# Reading a Helical Interface, Replacement by Replacement

The surface at stake is a greasy groove between helices, with a broad aromatic side chain at one end and positively charged residues along its edges. It belongs to a helix-turn-helix transcriptional regulator from *Salmonella enterica*, a member of a family best known for binding DNA. The binder is a minibinder of 73 residues that lays two helices over this groove. Every structure and ranking below is computed, with designs judged on their modelled interfaces; nothing here has been measured.

Target sequence: MQHFVRWIEDHIEEDKTIDDLVNYTGYSRRAVQLMFKKEFGLPVGTYMWQRKMCRAATLLRLTKLSVIEIAHRVHFGGDQNFGRALSVHLI

Starting binder sequence: NEKIKQIEKELNALPSAFFIGLIKLIKAEKSGGPSDEEEIEKLRKELRRLSKKIEDLFDELDEEYDEEEEEQQ

In silico complex, binder last:
Amino acid sequence: MQHFVRWIEDHIEEDKTIDDLVNYTGYSRRAVQLMFKKEFGLPVGTYMWQRKMCRAATLLRLTKLSVIEIAHRVHFGGDQNFGRALSVHLI
Amino acid sequence: NEKIKQIEKELNALPSAFFIGLIKLIKAEKSGGPSDEEEIEKLRKELRRLSKKIEDLFDELDEEYDEEEEEQQ
Repeated sequence: MQHFVRWIEDHIEEDKTIDDLVNYTGYSRRAVQLMFKKEFGLPVGTYMWQRKMCRAATLLRLTKLSVIEIAHRVHFGGDQNFGRALSVHLI
Repeated sequence: NEKIKQIEKELNALPSAFFIGLIKLIKAEKSGGPSDEEEIEKLRKELRRLSKKIEDLFDELDEEYDEEEEEQQ
């Protein structure tokens, strides 16, 4: 299990998904979710989302990186929805 | 699977909304003025609601994938 968490942390700033973790482990999607939920009490997707959110908050508080740069680093959501959301914020 | 597509569509939109709220919260915290205290509380409350909704969607997505996997057995 520590192996799953380390992989997630090493790839939080990459365009990686739950499917990439599943492929990395060689287990089925269900097996990965069950093992992770047993250890952490929440779905893998929720954990990855929370880690991306934490990284973004840290970058926003501690750096002068632009919002666009931070968004690219943590790969929030799809590009189209994210681009629209940024436009609303900047106005 | 239609239900999975619907959940994925919501999961694409909600994280962006949360990120925008996070930006607003952090900007309000950095300004640090007492006049921002009510806005900060409102933003935190909104972010908690969005976070819970996103977590529930991930749970629902896992359940839908489990059902789809069983159907293909």

In the starting model, binder helix 1 supplies most of the greasy contact. Its Phe19 sits deepest, among target residues Ala56, Leu60, Val67, Ile70, Ala71, Phe76 and Phe82. Nearby, binder Pro15 and Phe18 meet target Trp49, while binder Glu29 forms a salt bridge with target Arg61. Binder helix 2 adds Ile54 and Phe58 against Trp49 and reaches the target's polar edge, where binder Asp62 hydrogen-bonds to Gln33 and binder Tyr65 lies on Arg29.

Each trial alters the best design so far, called the incumbent. Before reading on from a heading, try to guess how the replacement fares.

## Trial 1: Lys30→Glu/Glu55→Leu

Together, these replacements are predicted to be severely harmful, so the incumbent stays. In the incumbent, binder Lys30 on helix 1 makes only slight contact with target Leu60 and Arg61. Binder Glu55 on helix 2 rests on Thr46 and hydrogen-bonds to Gln50. The variant has no reliably modelled placement, so there are no new contacts to compare. Leucine cannot replace the side-chain hydrogen bond to Gln50, which may contribute, but the pair doesn't show which change does the damage.

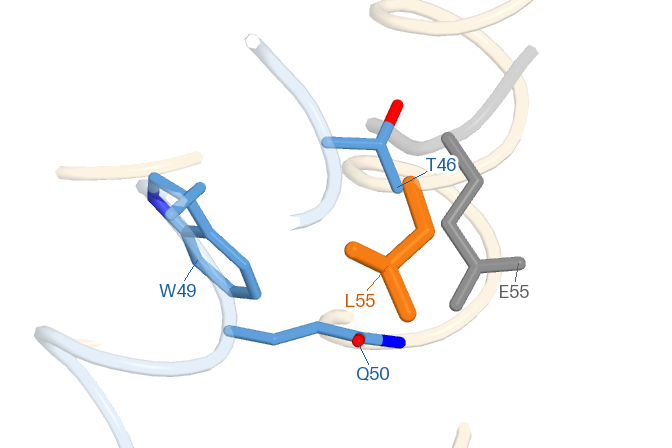
Close-up of Glu55→Leu near target Thr46, Trp49 and Gln50, with the old side chain in gray, the new one in orange and the target's residues in blue. Dashes in these pictures mark polar contacts in a single prediction; the text follows the consensus of the predictions, so the two can differ.

## Trial 2: Lys24→Gln/Ile26→Leu/Phe58→Tyr

This trio is predicted to be harmless but no improvement, and the incumbent is kept. On helix 1, Lys24 only grazes target His89, and Gln24 has no lasting contact. Leu26 keeps Leu60 and Arg61 but gives up Ala57. On helix 2, Tyr58 holds Gly45 and Thr46, exchanging Trp49 for Pro43. Binder Phe19 also loses Phe82. Leucine and isoleucine are similar in size and greasiness, which probably helps position 26 tolerate the change.

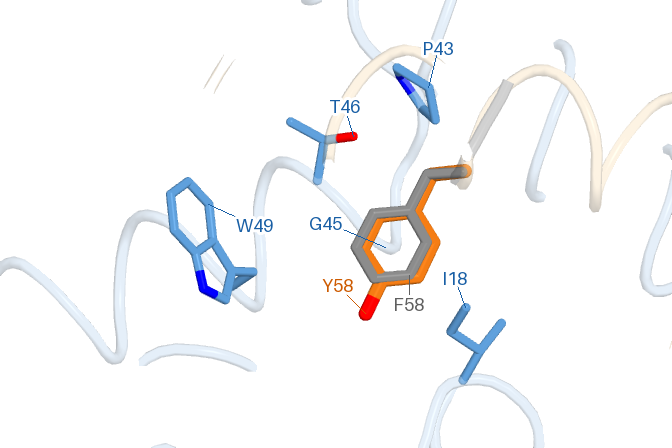
Close-up of Phe58→Tyr beside target Ile18, Pro43, Gly45, Thr46 and Trp49.

## Trial 3: Ile20→Leu/Glu29→Asp/Phe58→Tyr

The variant ranks level with the incumbent, which therefore remains in place. On helix 1, binder Leu20 keeps His89 and trades Ala85 for Leu86 and Leu90. Asp29 preserves the salt bridge to target Arg61, as expected if the negative charge is what matters there. Tyr58 again exchanges Trp49 for Pro43, while binder Ser51 gains contact with Trp49.

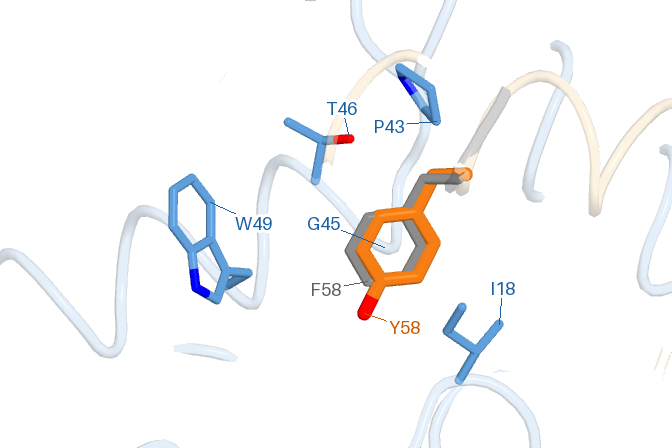
Close-up of Phe58→Tyr in this second combination, with target Ile18, Pro43, Gly45, Thr46 and Trp49.

## Trial 4: Leu22→Phe/Ile26→Ala

This pair is predicted to destabilize the complex badly, and neither change is carried forward. Both positions line the greasy face of helix 1: Leu22 touches target Ala57 and Leu60, and Ile26 covers those two plus Arg61. The model offers no dependable pose for the variant. One side chain grows and the other shrinks, so poor filling of the groove is a plausible cause, though the two effects can't be separated.

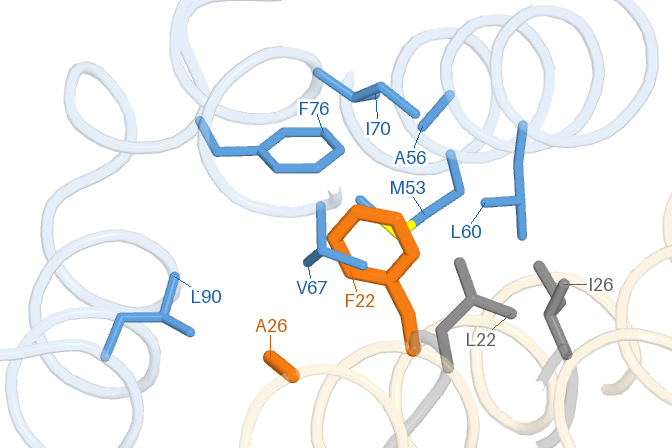
Close-up of Leu22→Phe and Ile26→Ala near target Met53, Ala56, Leu60, Val67, Ile70, Phe76 and Leu90.

## Trial 5: Leu22→Met

Alone, this replacement is predicted to be neutral, and the incumbent stays. Binder Met22 keeps Ala57, drops Leu60 and picks up Met53 and Ala56. Around it, Phe19 gains Met53 and Ser51 gains Trp49, while Phe58 lets go of Trp49. Methionine is also greasy and similar in size to leucine, which likely explains why the groove accepts either.

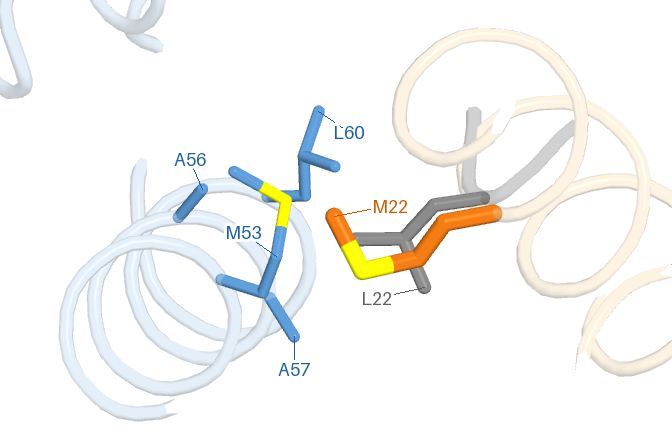
Close-up of Leu22→Met with target Met53, Ala56, Ala57 and Leu60.

## Trial 6: Phe19→Asp

The variant ranks far worse, and the incumbent is retained. Phe19 is the binder's deepest side chain, in contact with seven target residues from Ala56 to Phe82, all of them nonpolar. With Asp19 the model no longer settles on a credible pose. Because this is a single replacement, the loss belongs to position 19. The likely reason is that a small, charged side chain is poorly suited to a greasy pocket.

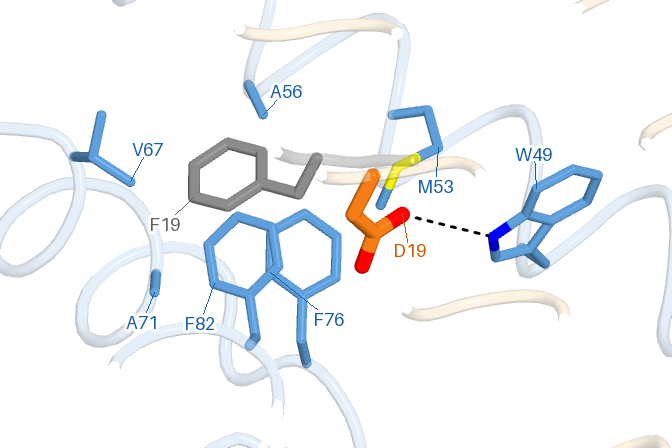
Close-up of Phe19→Asp among target Trp49, Met53, Ala56, Val67, Ala71, Phe76 and Phe82.

## Trial 7: Pro15→Phe

This replacement is predicted to be helpful, and the design carrying Phe15 becomes the incumbent. Pro15, on helix 1, touches only target Trp49; Phe15 keeps that contact and adds Phe76. Elsewhere, binder Ser51 gains Trp49 and Glu55 gains Pro43, while Phe58 gives up Trp49. A larger aromatic side chain next to two aromatic target residues is a reasonable explanation for the gain.

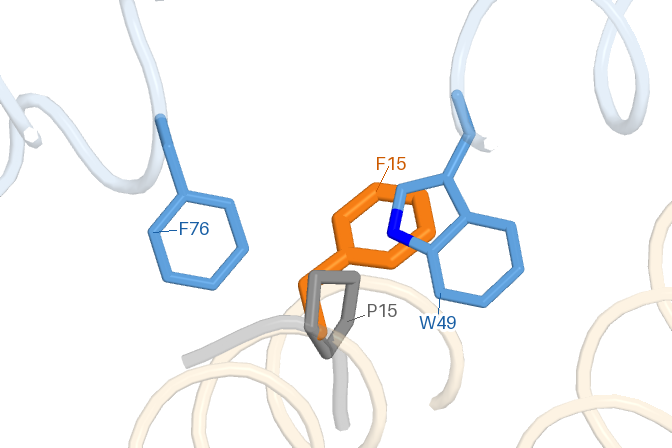
Close-up of Pro15→Phe with target Trp49 and Phe76.

## Trial 8: Ile54→Leu

Slight as it looks, this replacement is predicted to be strongly harmful, leaving the incumbent unchanged. Ile54, on helix 2, lies against target Trp49, and the variant yields no pose worth trusting. Isoleucine and leucine have the same size and polarity and differ only in where they branch. The contacts therefore don't explain why the drop is so large.

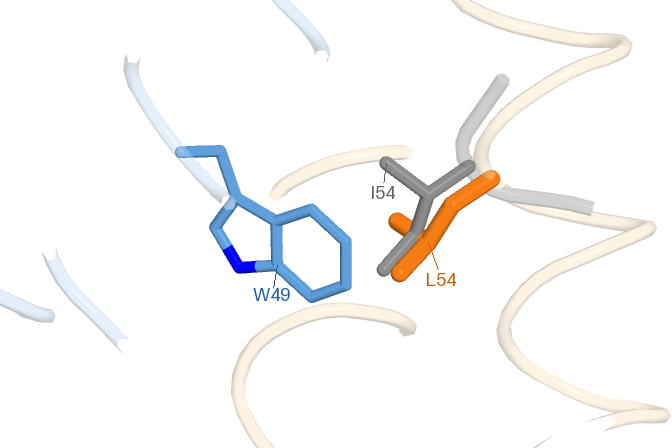
Close-up of Ile54→Leu near target Trp49, with the variant laid onto the earlier design's pose.

## Trial 9: Phe58→Tyr/Gln72→Asn

The pair ranks better, so Tyr58 and Asn72 join the incumbent. Phe58 and Tyr58 list the same target neighbors: Pro43, Gly45 and Thr46. Position 72, near the end of the binder, has no steady target contact before or after. The contacts don't account for the gain, and the pairing leaves its source open. Tyrosine at 58 brought no advantage in two earlier combinations, both in a different background.

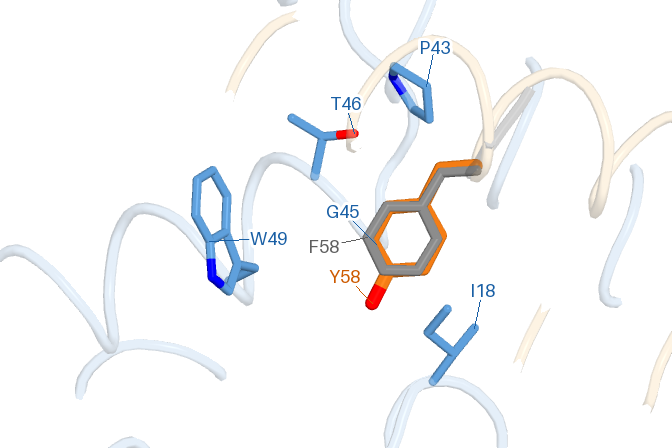
Close-up of Phe58→Tyr near target Ile18, Pro43, Gly45, Thr46 and Trp49.

## Trial 10: Phe15→Trp

This replacement is predicted to be harmful, and Phe15 stays in the incumbent. Trp15 still meets target Trp49 and Phe76, exactly as Phe15 does, so the list of contacts shows no loss. Tryptophan is bulkier, and the space may suit phenylalanine better, but that is only an inference from size.

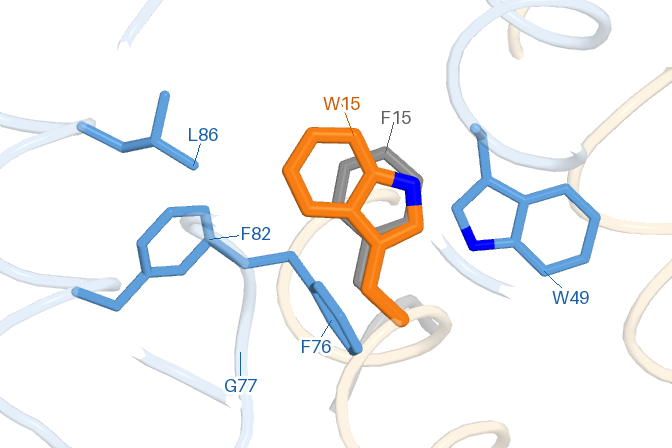
Close-up of Phe15→Trp with target Trp49, Phe76, Gly77, Phe82 and Leu86.

## Trial 11: Asn12→Ser

Here the prediction is essentially no change, and the incumbent carries on. Position 12 lies on helix 1 away from the target, and neither Asn12 nor Ser12 makes a steady contact. Exchanging one small polar side chain for another outside the interface would be expected to matter little.

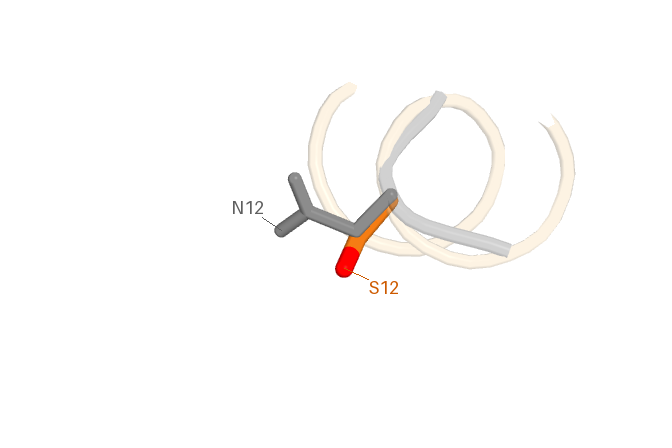
Close-up of Asn12→Ser, where no target residue is close enough to be drawn.

## Trial 12: Ala13→Ile/Glu55→His/Tyr58→His

The three replacements together are predicted to be harmless, without displacing the incumbent. Residue 13 touches nothing on the target in either form. His55 keeps Leu42 and Pro43 but loses Thr46. His58 holds Pro43, Gly45 and Thr46, and its side chain adds hydrogen bonds to Thr46, one of them to the backbone. Those polar contacts suit a polar neighbor, yet the overall ranking doesn't move.

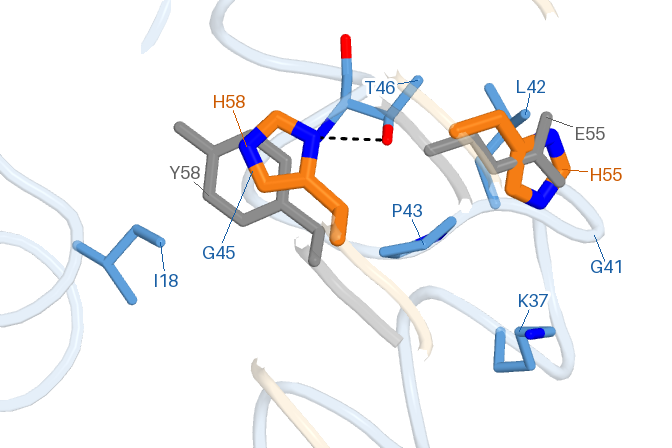
Close-up of Tyr58→His and Glu55→His near target Ile18, Lys37, Gly41, Leu42, Pro43, Gly45 and Thr46.

## Trial 13: Lys9→Arg

This replacement leaves the ranking about where it was, and the incumbent stands. Residue 9, early in helix 1, has no steady target contact as lysine or as arginine. Both side chains are long and positively charged, so a neutral result is unsurprising.

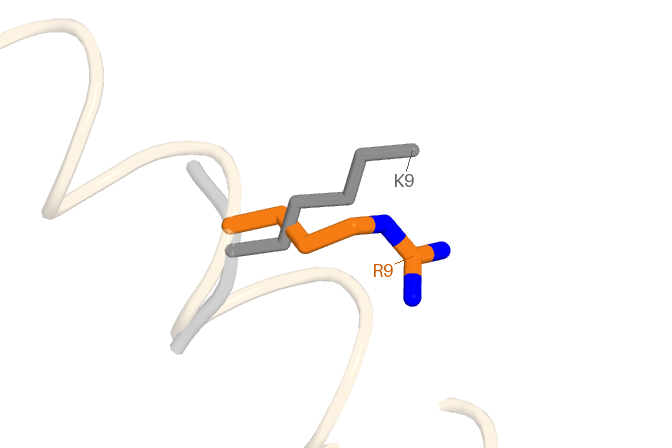
Close-up of Lys9→Arg, with no target residue close enough to be drawn.

## Trial 14: Glu55→Phe/Tyr58→His

The variant ranks on a par with the incumbent, which is not replaced. Phe55 retains Leu42 and Pro43 and loses Thr46, just as His55 does. His58 again forms its hydrogen bonds to Thr46 while keeping its other neighbors. Position 55 evidently accommodates an aromatic side chain in this setting, perhaps because Leu42 and Pro43 are nonpolar.

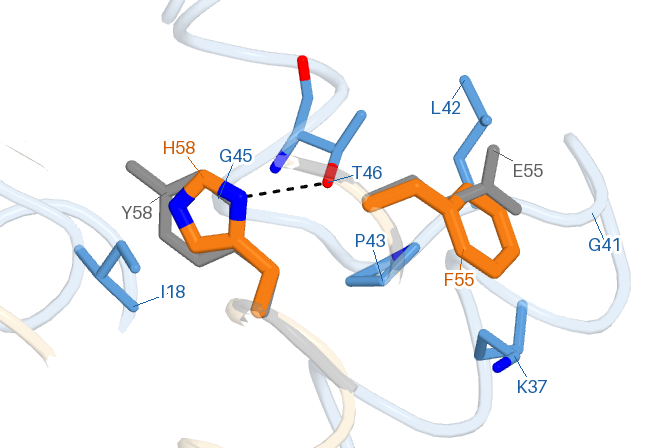
Close-up of Tyr58→His and Glu55→Phe near target Ile18, Lys37, Gly41, Leu42, Pro43, Gly45 and Thr46.

## Trial 15: Lys9→Arg/Tyr58→His/Tyr65→Lys

This combination is predicted to stabilize the complex, and all three replacements enter the incumbent. Arg9 remains clear of the target, and His58 forms the same Thr46 hydrogen bonds as before. Lys65, on helix 2, still lies against target Arg29, although two positive charges should not attract. Nearby, binder Asp66 and Glu69 gain salt bridges to Arg29, a sensible match of opposite charges. Lys9→Arg was neutral alone, but no trial separates the other two.

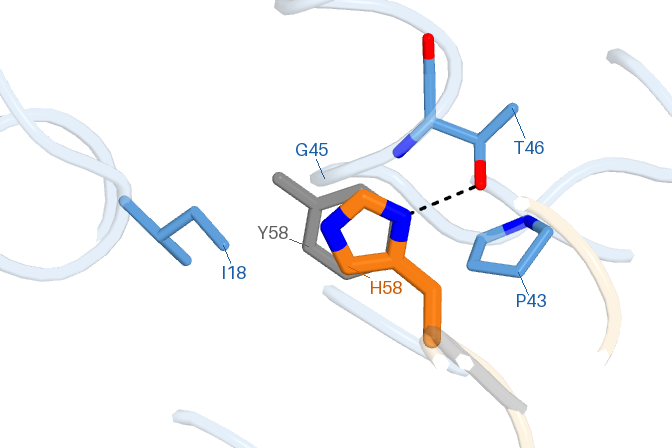
Close-up of Tyr58→His with target Ile18, Pro43, Gly45 and Thr46.

## Trial 16: Phe15→Val/Phe18→Val

This pair is predicted to be severely harmful, and the incumbent keeps both phenylalanines. Phe15 touches target Trp49 and Phe76; Phe18 touches Trp49 and Met53. No believable pose emerges for the variant. Valine is greasy but much smaller and not aromatic, so lost contact around Trp49 is the likely problem, with the two positions' shares unresolved.

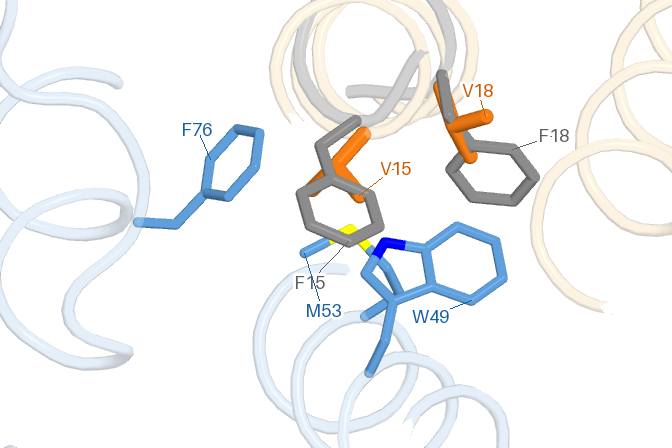
Close-up of Phe15→Val and Phe18→Val near target Trp49, Met53 and Phe76, with the variant laid onto the earlier design's pose.

## The best design and what this target wants

The best design is the incumbent from Trial 15. It carries Arg9, Phe15, His58, Lys65 and Asn72, and is predicted to rank far better than the start.

Final binder sequence: NEKIKQIERELNALFSAFFIGLIKLIKAEKSGGPSDEEEIEKLRKELRRLSKKIEDLHDELDEEKDEEEEENQ

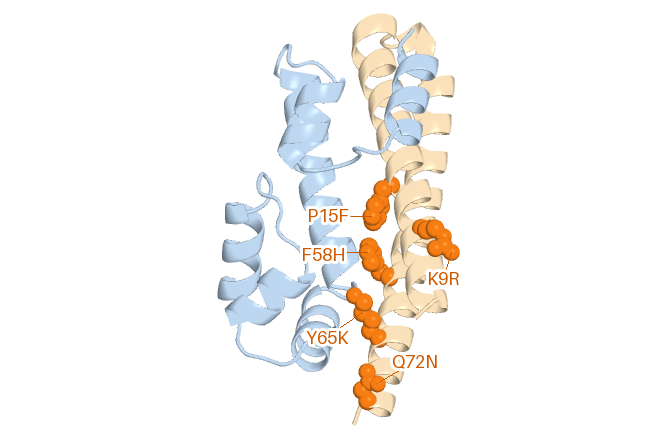
The whole final complex, with the target in pale blue, the binder in pale orange and the side chains that differ from the start as orange spheres.

The predictions favor a greasy, well-filled helix 1. Position 19 wants a large nonpolar side chain such as phenylalanine, and a charge there is to be avoided. Position 15 favors phenylalanine over proline or tryptophan. Phe18 is best kept, though its loss was tested only alongside that of Phe15. Position 22 accepts leucine or methionine, and position 26 appears to tolerate leucine; the failure of Phe22 with Ala26 can't be assigned to either. Position 29 should stay acidic to pair with target Arg61.

On helix 2, the predictions favor isoleucine at 54 against Trp49, and warn against even leucine. Position 58 accepts phenylalanine, tyrosine or histidine, with histidine adding hydrogen bonds to Thr46. Position 55 takes glutamate, histidine or phenylalanine in the later background; leucine appeared only in a failed pair. Acids at 62, 66 and 69 suit the polar edge formed by Gln33 and Arg29, though none was varied. Replacements that stay clear of the target, as at 9 and 12, are expected to change little.